The target is an ATP-binding protein from Ruminobacter.

Target sequence: MQFEQNFTNEKDSIDKIHDFIEQHCIECSVDSAKTVKINICADEIISNIVHYSKAHLISVKVSCGSNAMVVISFTDDGIPFNPLLETKEVDTSMPPEERGIGGLGVFLVKKMMKEVSYSRESNTNIFTIAI

Starting nanobody, numbered sequentially along the chain: DVQLVESGGGLVQPGGSLRLSCAASESISSIRMLAWYRQGPGEQRELVAVITGLGGTLYADSVKGRFTISRDNAKNMVYLLMSNLRPEDTAVYYCNRLRYGPWGQGTQVTVSS

All structures and effects on binding described here are computed predictions, not measurements.

The first variant changes M to F at position 33 in CDR1, and the predicted effect is neutral. Both side chains rest against target H18, N39 and I40. The ring also reaches target D43, but the binder shifts and its R32 stops packing against target D19, which may cancel the gain. The starting design remains the template.

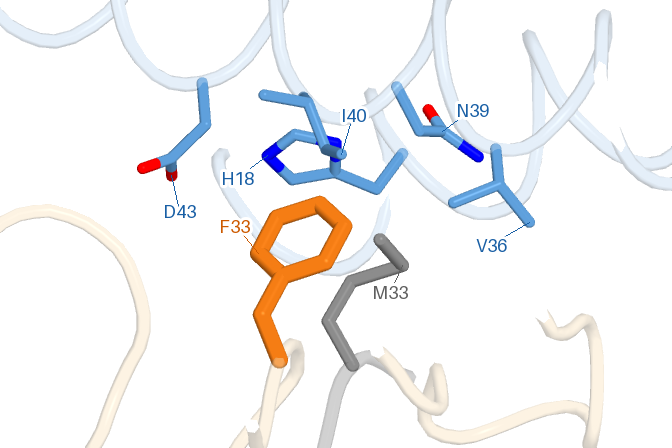
M (gray) to F (orange) at position 33, with target H18, N39, I40 and D43 in blue. Dashes in these pictures mark polar contacts in a single prediction; the discussion ignores those that don't recur across predictions.

Substituting G to R at position 101 in CDR3 leaves the prediction essentially level. The glycine only grazes target E97, whereas the arginine hydrogen-bonds to that residue's backbone and lies against target E97 and E98. These added contacts bring no evident benefit, and the glycine stays.

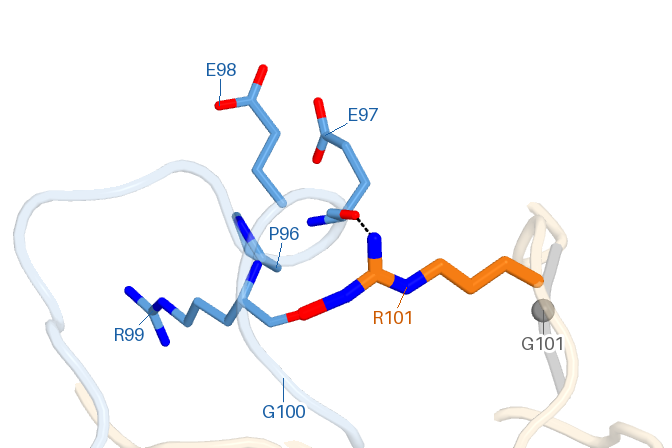
G to R at position 101, beside target E97 and E98.

A variant with V to T at position 50 and L to M at position 54, both in CDR2, comes out ahead in the prediction. T50 keeps the contact with target V36 and adds I40, while M54 extends from target E22 to Q23. Binder R32 also gains a backbone hydrogen bond with target D15. Flexible methionine may follow the helix surface better than branched leucine, but neither substitution is tested alone. Both enter the template.

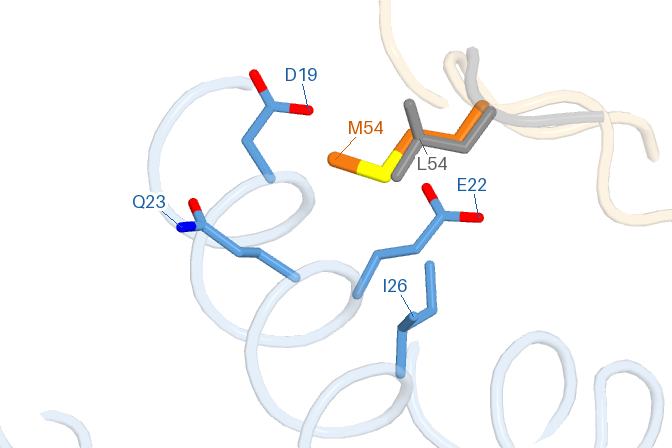
L to M at position 54, near target D19, E22, Q23 and I26.

When M to F at position 33 is made in this template, the predicted effect is negative. The ring keeps target H18 and N39 but loses I40, and the shifted binder draws its T50 away from target V36. A substitution tolerated earlier thus seems to depend on its surroundings. M33 is retained.

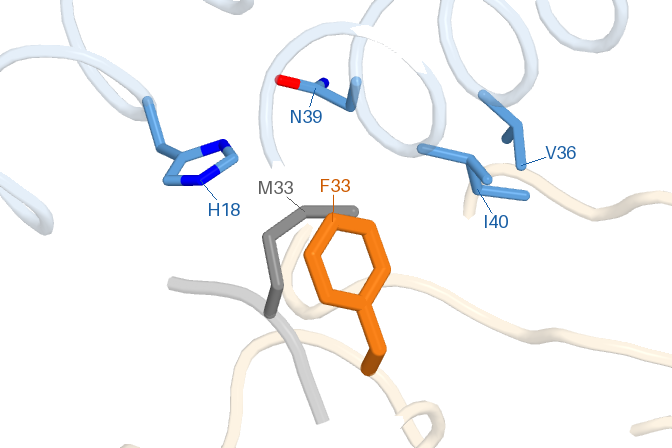
M to F at position 33, among target H18, V36, N39 and I40.

Combining I to L at position 31 in CDR1 with T to L at position 50 puts the variant far behind in the prediction. In the template, I31 only brushes target D15, while T50 sits against target V36 and I40. The variant cannot be placed reliably, so its contacts are unknown. Crowding by the larger leucine at position 50 is one possible cause.

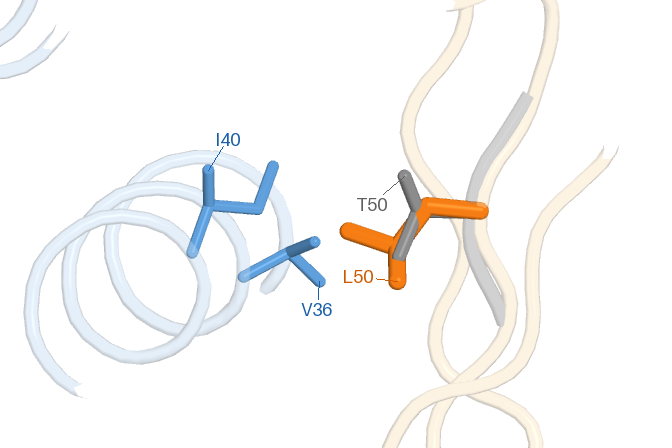
T to L at position 50, overlaid on the template's pose with target V36 and I40.

For T to I at position 57 in CDR2 with L to Q at position 98 in CDR3, the predicted effect is negative. Position 57 has little contact in either form. L98 lies against target I40 and D43, whereas glutamine meets target I14 instead and the binder shifts. Losing a nonpolar partner for target I40 plausibly contributes, and the template stands.

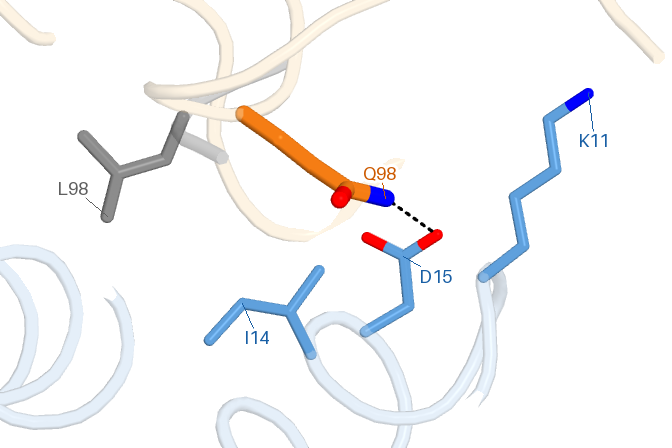
L to Q at position 98, overlaid in the variant's pose with target K11, I14 and D15.

The variant carrying M to Q at position 33 and L to Y at position 58 in CDR2 comes out behind in the prediction. M33 contacts target H18, N39 and I40, and L58 covers target A33, V36 and K37. More polar side chains may suit this partly hydrophobic surface poorly, although no dependable arrangement emerges to confirm it.

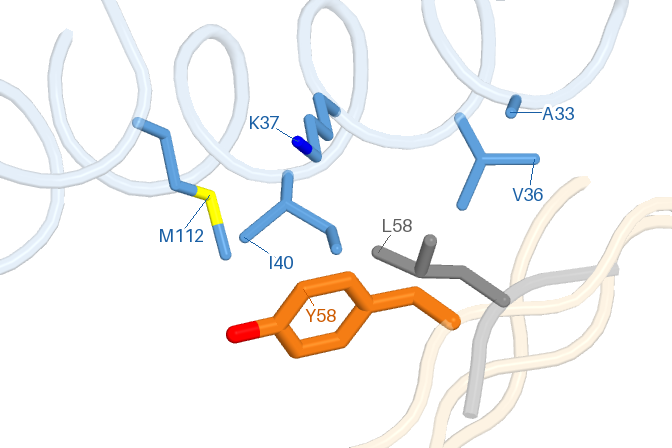
L to Y at position 58, near target A33, V36, K37 and I40.

Changing T to D at position 52 and G to M at position 53, both in CDR2, has a strongly negative predicted effect. T52 hydrogen-bonds to target E22 and touches V36, with binder G53 just at the edge of E22. The new contacts are uncertain, but aspartate would replace a hydrogen-bond donor with a negative charge beside an acid, a likely source of repulsion.

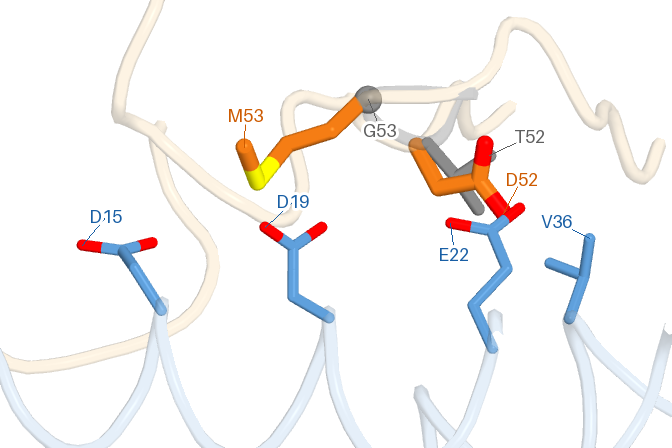
T to D at position 52 and G to M at position 53, overlaid on the template's pose with target D19, E22 and V36.

With G to S at position 56 in CDR2 and G to E at position 101, the predicted effect is positive. Where glycine made only glancing contact, S56 hydrogen-bonds to target E22 and rests against T35. The binder shifts: its M54 reaches target I26, and its R32 trades a salt bridge with target D19 for bridges with D15 and D43. Position 101 has no lasting contact before or after, so serine is the likelier contributor, though it is not isolated. Both substitutions are carried forward.

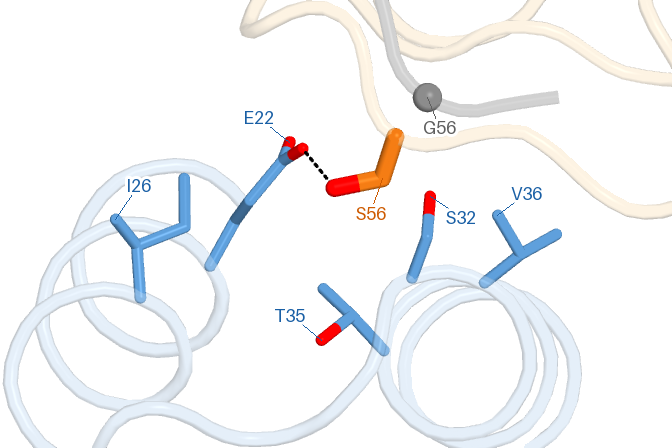
G to S at position 56, near target E22, S32, T35 and V36.

A variant with S to H at position 56 and L to I at position 58 falls far behind in the prediction. It removes the hydroxyl beside target E22 and moves the branch point of the side chain covering target A33, V36 and K37. Either site may be sensitive to shape, but without a reliable placement the cause stays open.

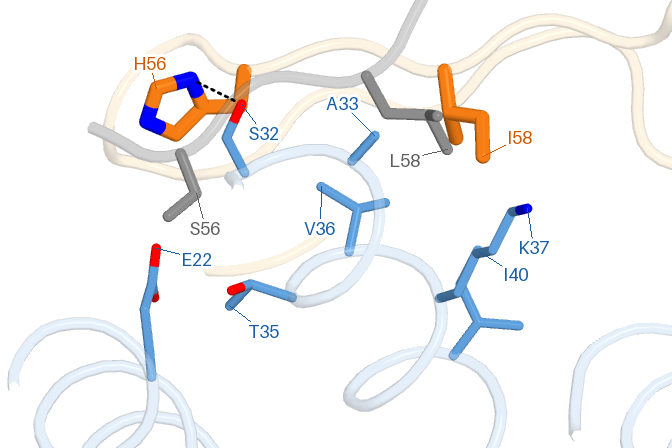
S to H at position 56 and L to I at position 58, with target E22, T35, V36 and K37.

The predicted effect of M to K at position 54 with T to F at position 57 is negative. Lysine keeps target E22 and I26 but loses methionine's contacts with target D19 and Q23, and it forms no salt bridge. F57 exchanges a backbone hydrogen bond with target S32 for one with A33, while leaning on S32. A positive charge near acids is apparently not enough, and the template is kept.

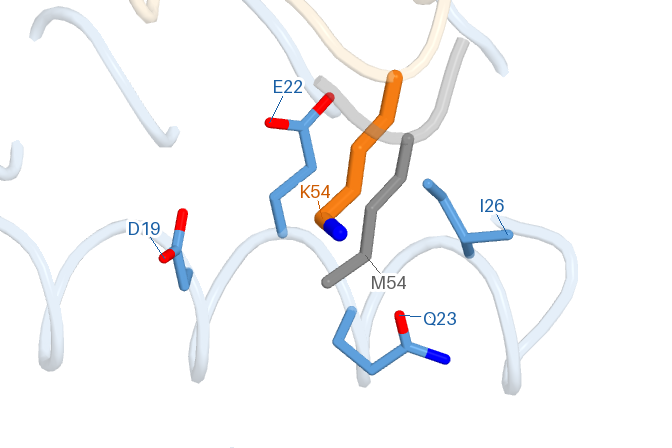
M to K at position 54, near target D19, E22, Q23 and I26.

Pairing T to Q at position 52 with M to W at position 54 leaves the variant far behind in the prediction. Both original residues fit against target E22, and T52 hydrogen-bonds to it. The larger replacements may overfill this space, though their contacts cannot be modelled with confidence.

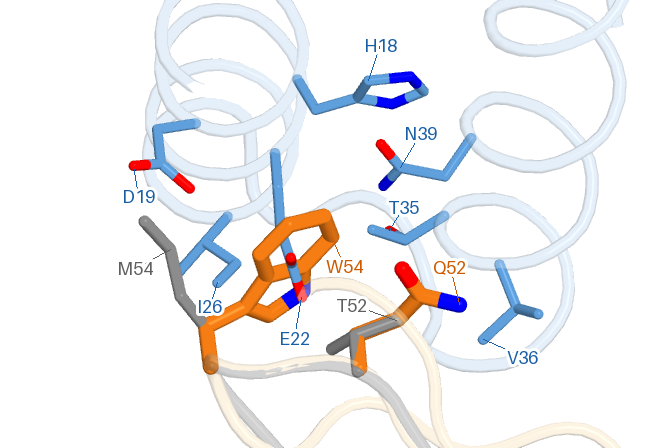
T to Q at position 52 and M to W at position 54, overlaid on the template's pose with target D19, E22, I26 and V36.

S to G at position 56, together with R to K at position 99 in CDR3, has a negative predicted effect. Lysine preserves the salt bridge with target E44 and adds packing, but glycine gives up the hydrogen bond to target E22. Binder R32 swings back from target D43 to D19. This reversal suggests that S56 helps set the binder's orientation, although the lysine may share the cost.

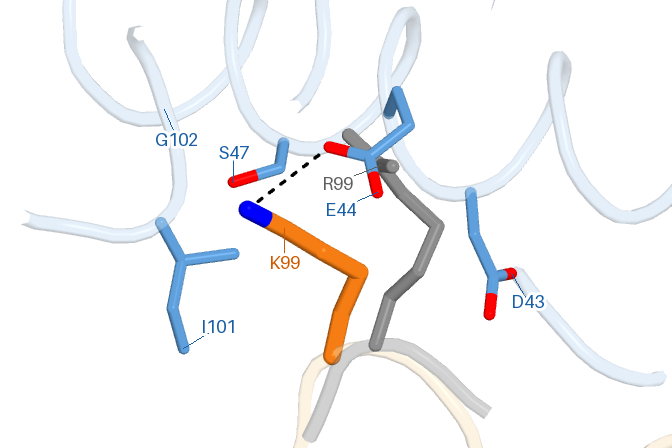
R to K at position 99, overlaid in the variant's pose with target D43, E44 and I101.

The variant with S to D at position 56 and R to V at position 99 comes out far behind in the prediction. No trustworthy complex results. Charge offers a plausible explanation, since aspartate would face target E22 and valine cannot replace the salt bridge with target E44.

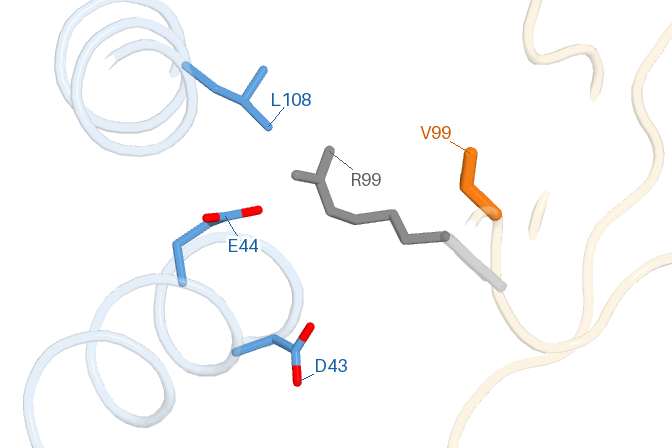
R to V at position 99, overlaid on the template's pose with target D43, E44 and L108.

The single substitution G to K at position 53 has a positive predicted effect. Glycine scarcely reached target E22, whereas lysine forms a salt bridge with target D19, the acid that binder R32 left earlier. Binder T52 also regains contact with target V36. The gain probably comes from pairing a free charge without sacrificing a useful side chain. K53 joins the template.

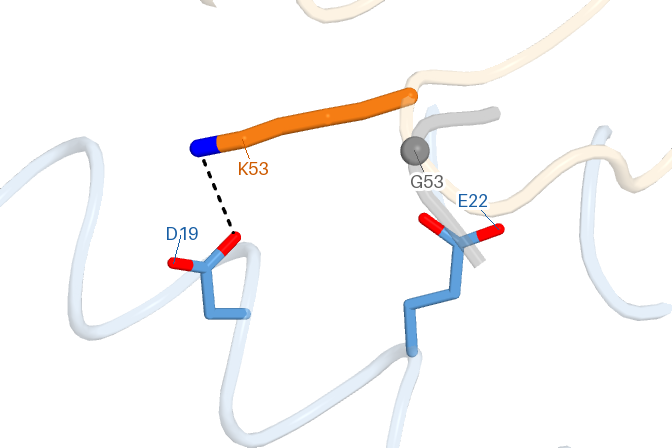
G to K at position 53, beside target D19 and E22.

With R to D at position 32 in CDR1 and L to V at position 58, the predicted effect is strongly negative. Aspartate keeps a hydrogen bond to target H18 but loses the salt bridges with target D15 and D43, and the shorter valine no longer reaches target A33. The binder adopts a different orientation, possibly because the reversed charge repels those acids.

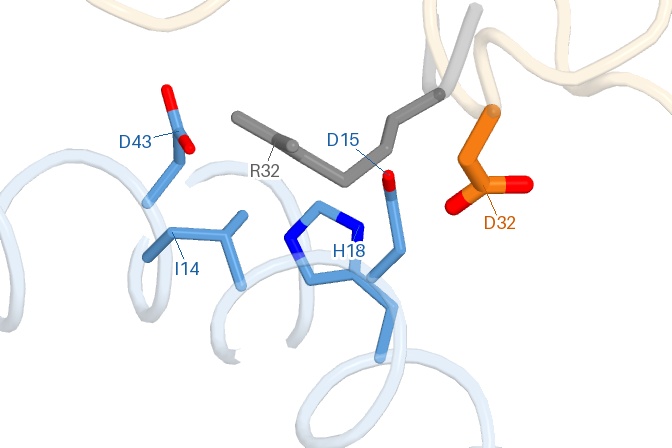
R to D at position 32, near target D15, H18 and D43.

Substituting R to S at position 32 and L to Y at position 58 puts the variant far behind in the prediction. Serine hydrogen-bonds to target D15 and H18 but cannot form arginine's salt bridges. Tyrosine trades target A33 for I40, which binder M33 loses as the complex shifts. Neutral hydrogen bonds may be a poor replacement for charge pairing here, although the tyrosine could also be responsible.

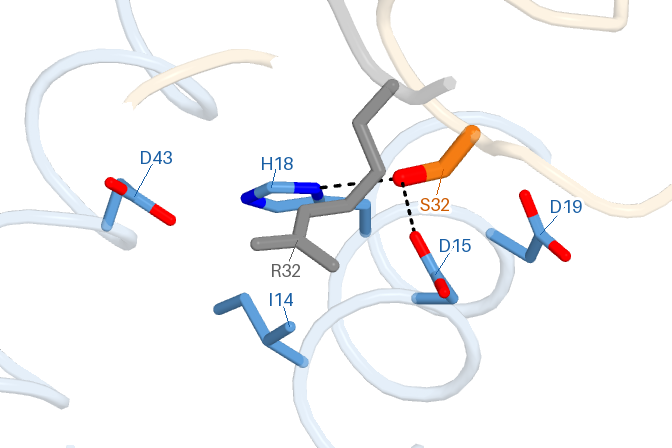
R to S at position 32, near target D15, H18, D19 and D43.

The best design carries V to T at position 50, G to K at position 53, L to M at position 54, G to S at position 56 and G to E at position 101. It comes out far ahead of the starting nanobody in the prediction, with a confidently modelled interface.

Final sequence: DVQLVESGGGLVQPGGSLRLSCAASESISSIRMLAWYRQGPGEQRELVATITKMGSTLYADSVKGRFTISRDNAKNMVYLLMSNLRPEDTAVYYCNRLRYEPWGQGTQVTVSS

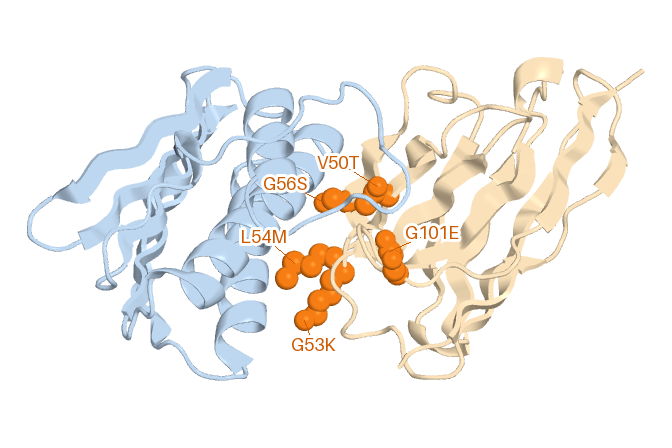
The final complex, with the target in pale blue, the binder in pale orange and the substituted side chains as orange spheres.

Against this helical, acid-rich surface, the predictions favor positive side chains placed to form salt bridges: binder R32 with target D15 and D43, K53 with target D19, and R99 with target D43 and E44. Of these, only K53 is supported by an isolated substitution. Around target E22, they favor small hydroxyl-bearing residues at binder positions 52 and 56, with a flexible methionine at 54. The target stretch from A33 to I40 is best covered by side chains of modest size, mostly nonpolar, as in binder M33, T50, L58 and L98.

The predictions disfavor acids at binder positions 32, 52 and 56, added bulk at 33, 50, 52 and 56, and replacement of L58 or L98. Most of these cautions rest on paired substitutions, so the share of each position remains uncertain.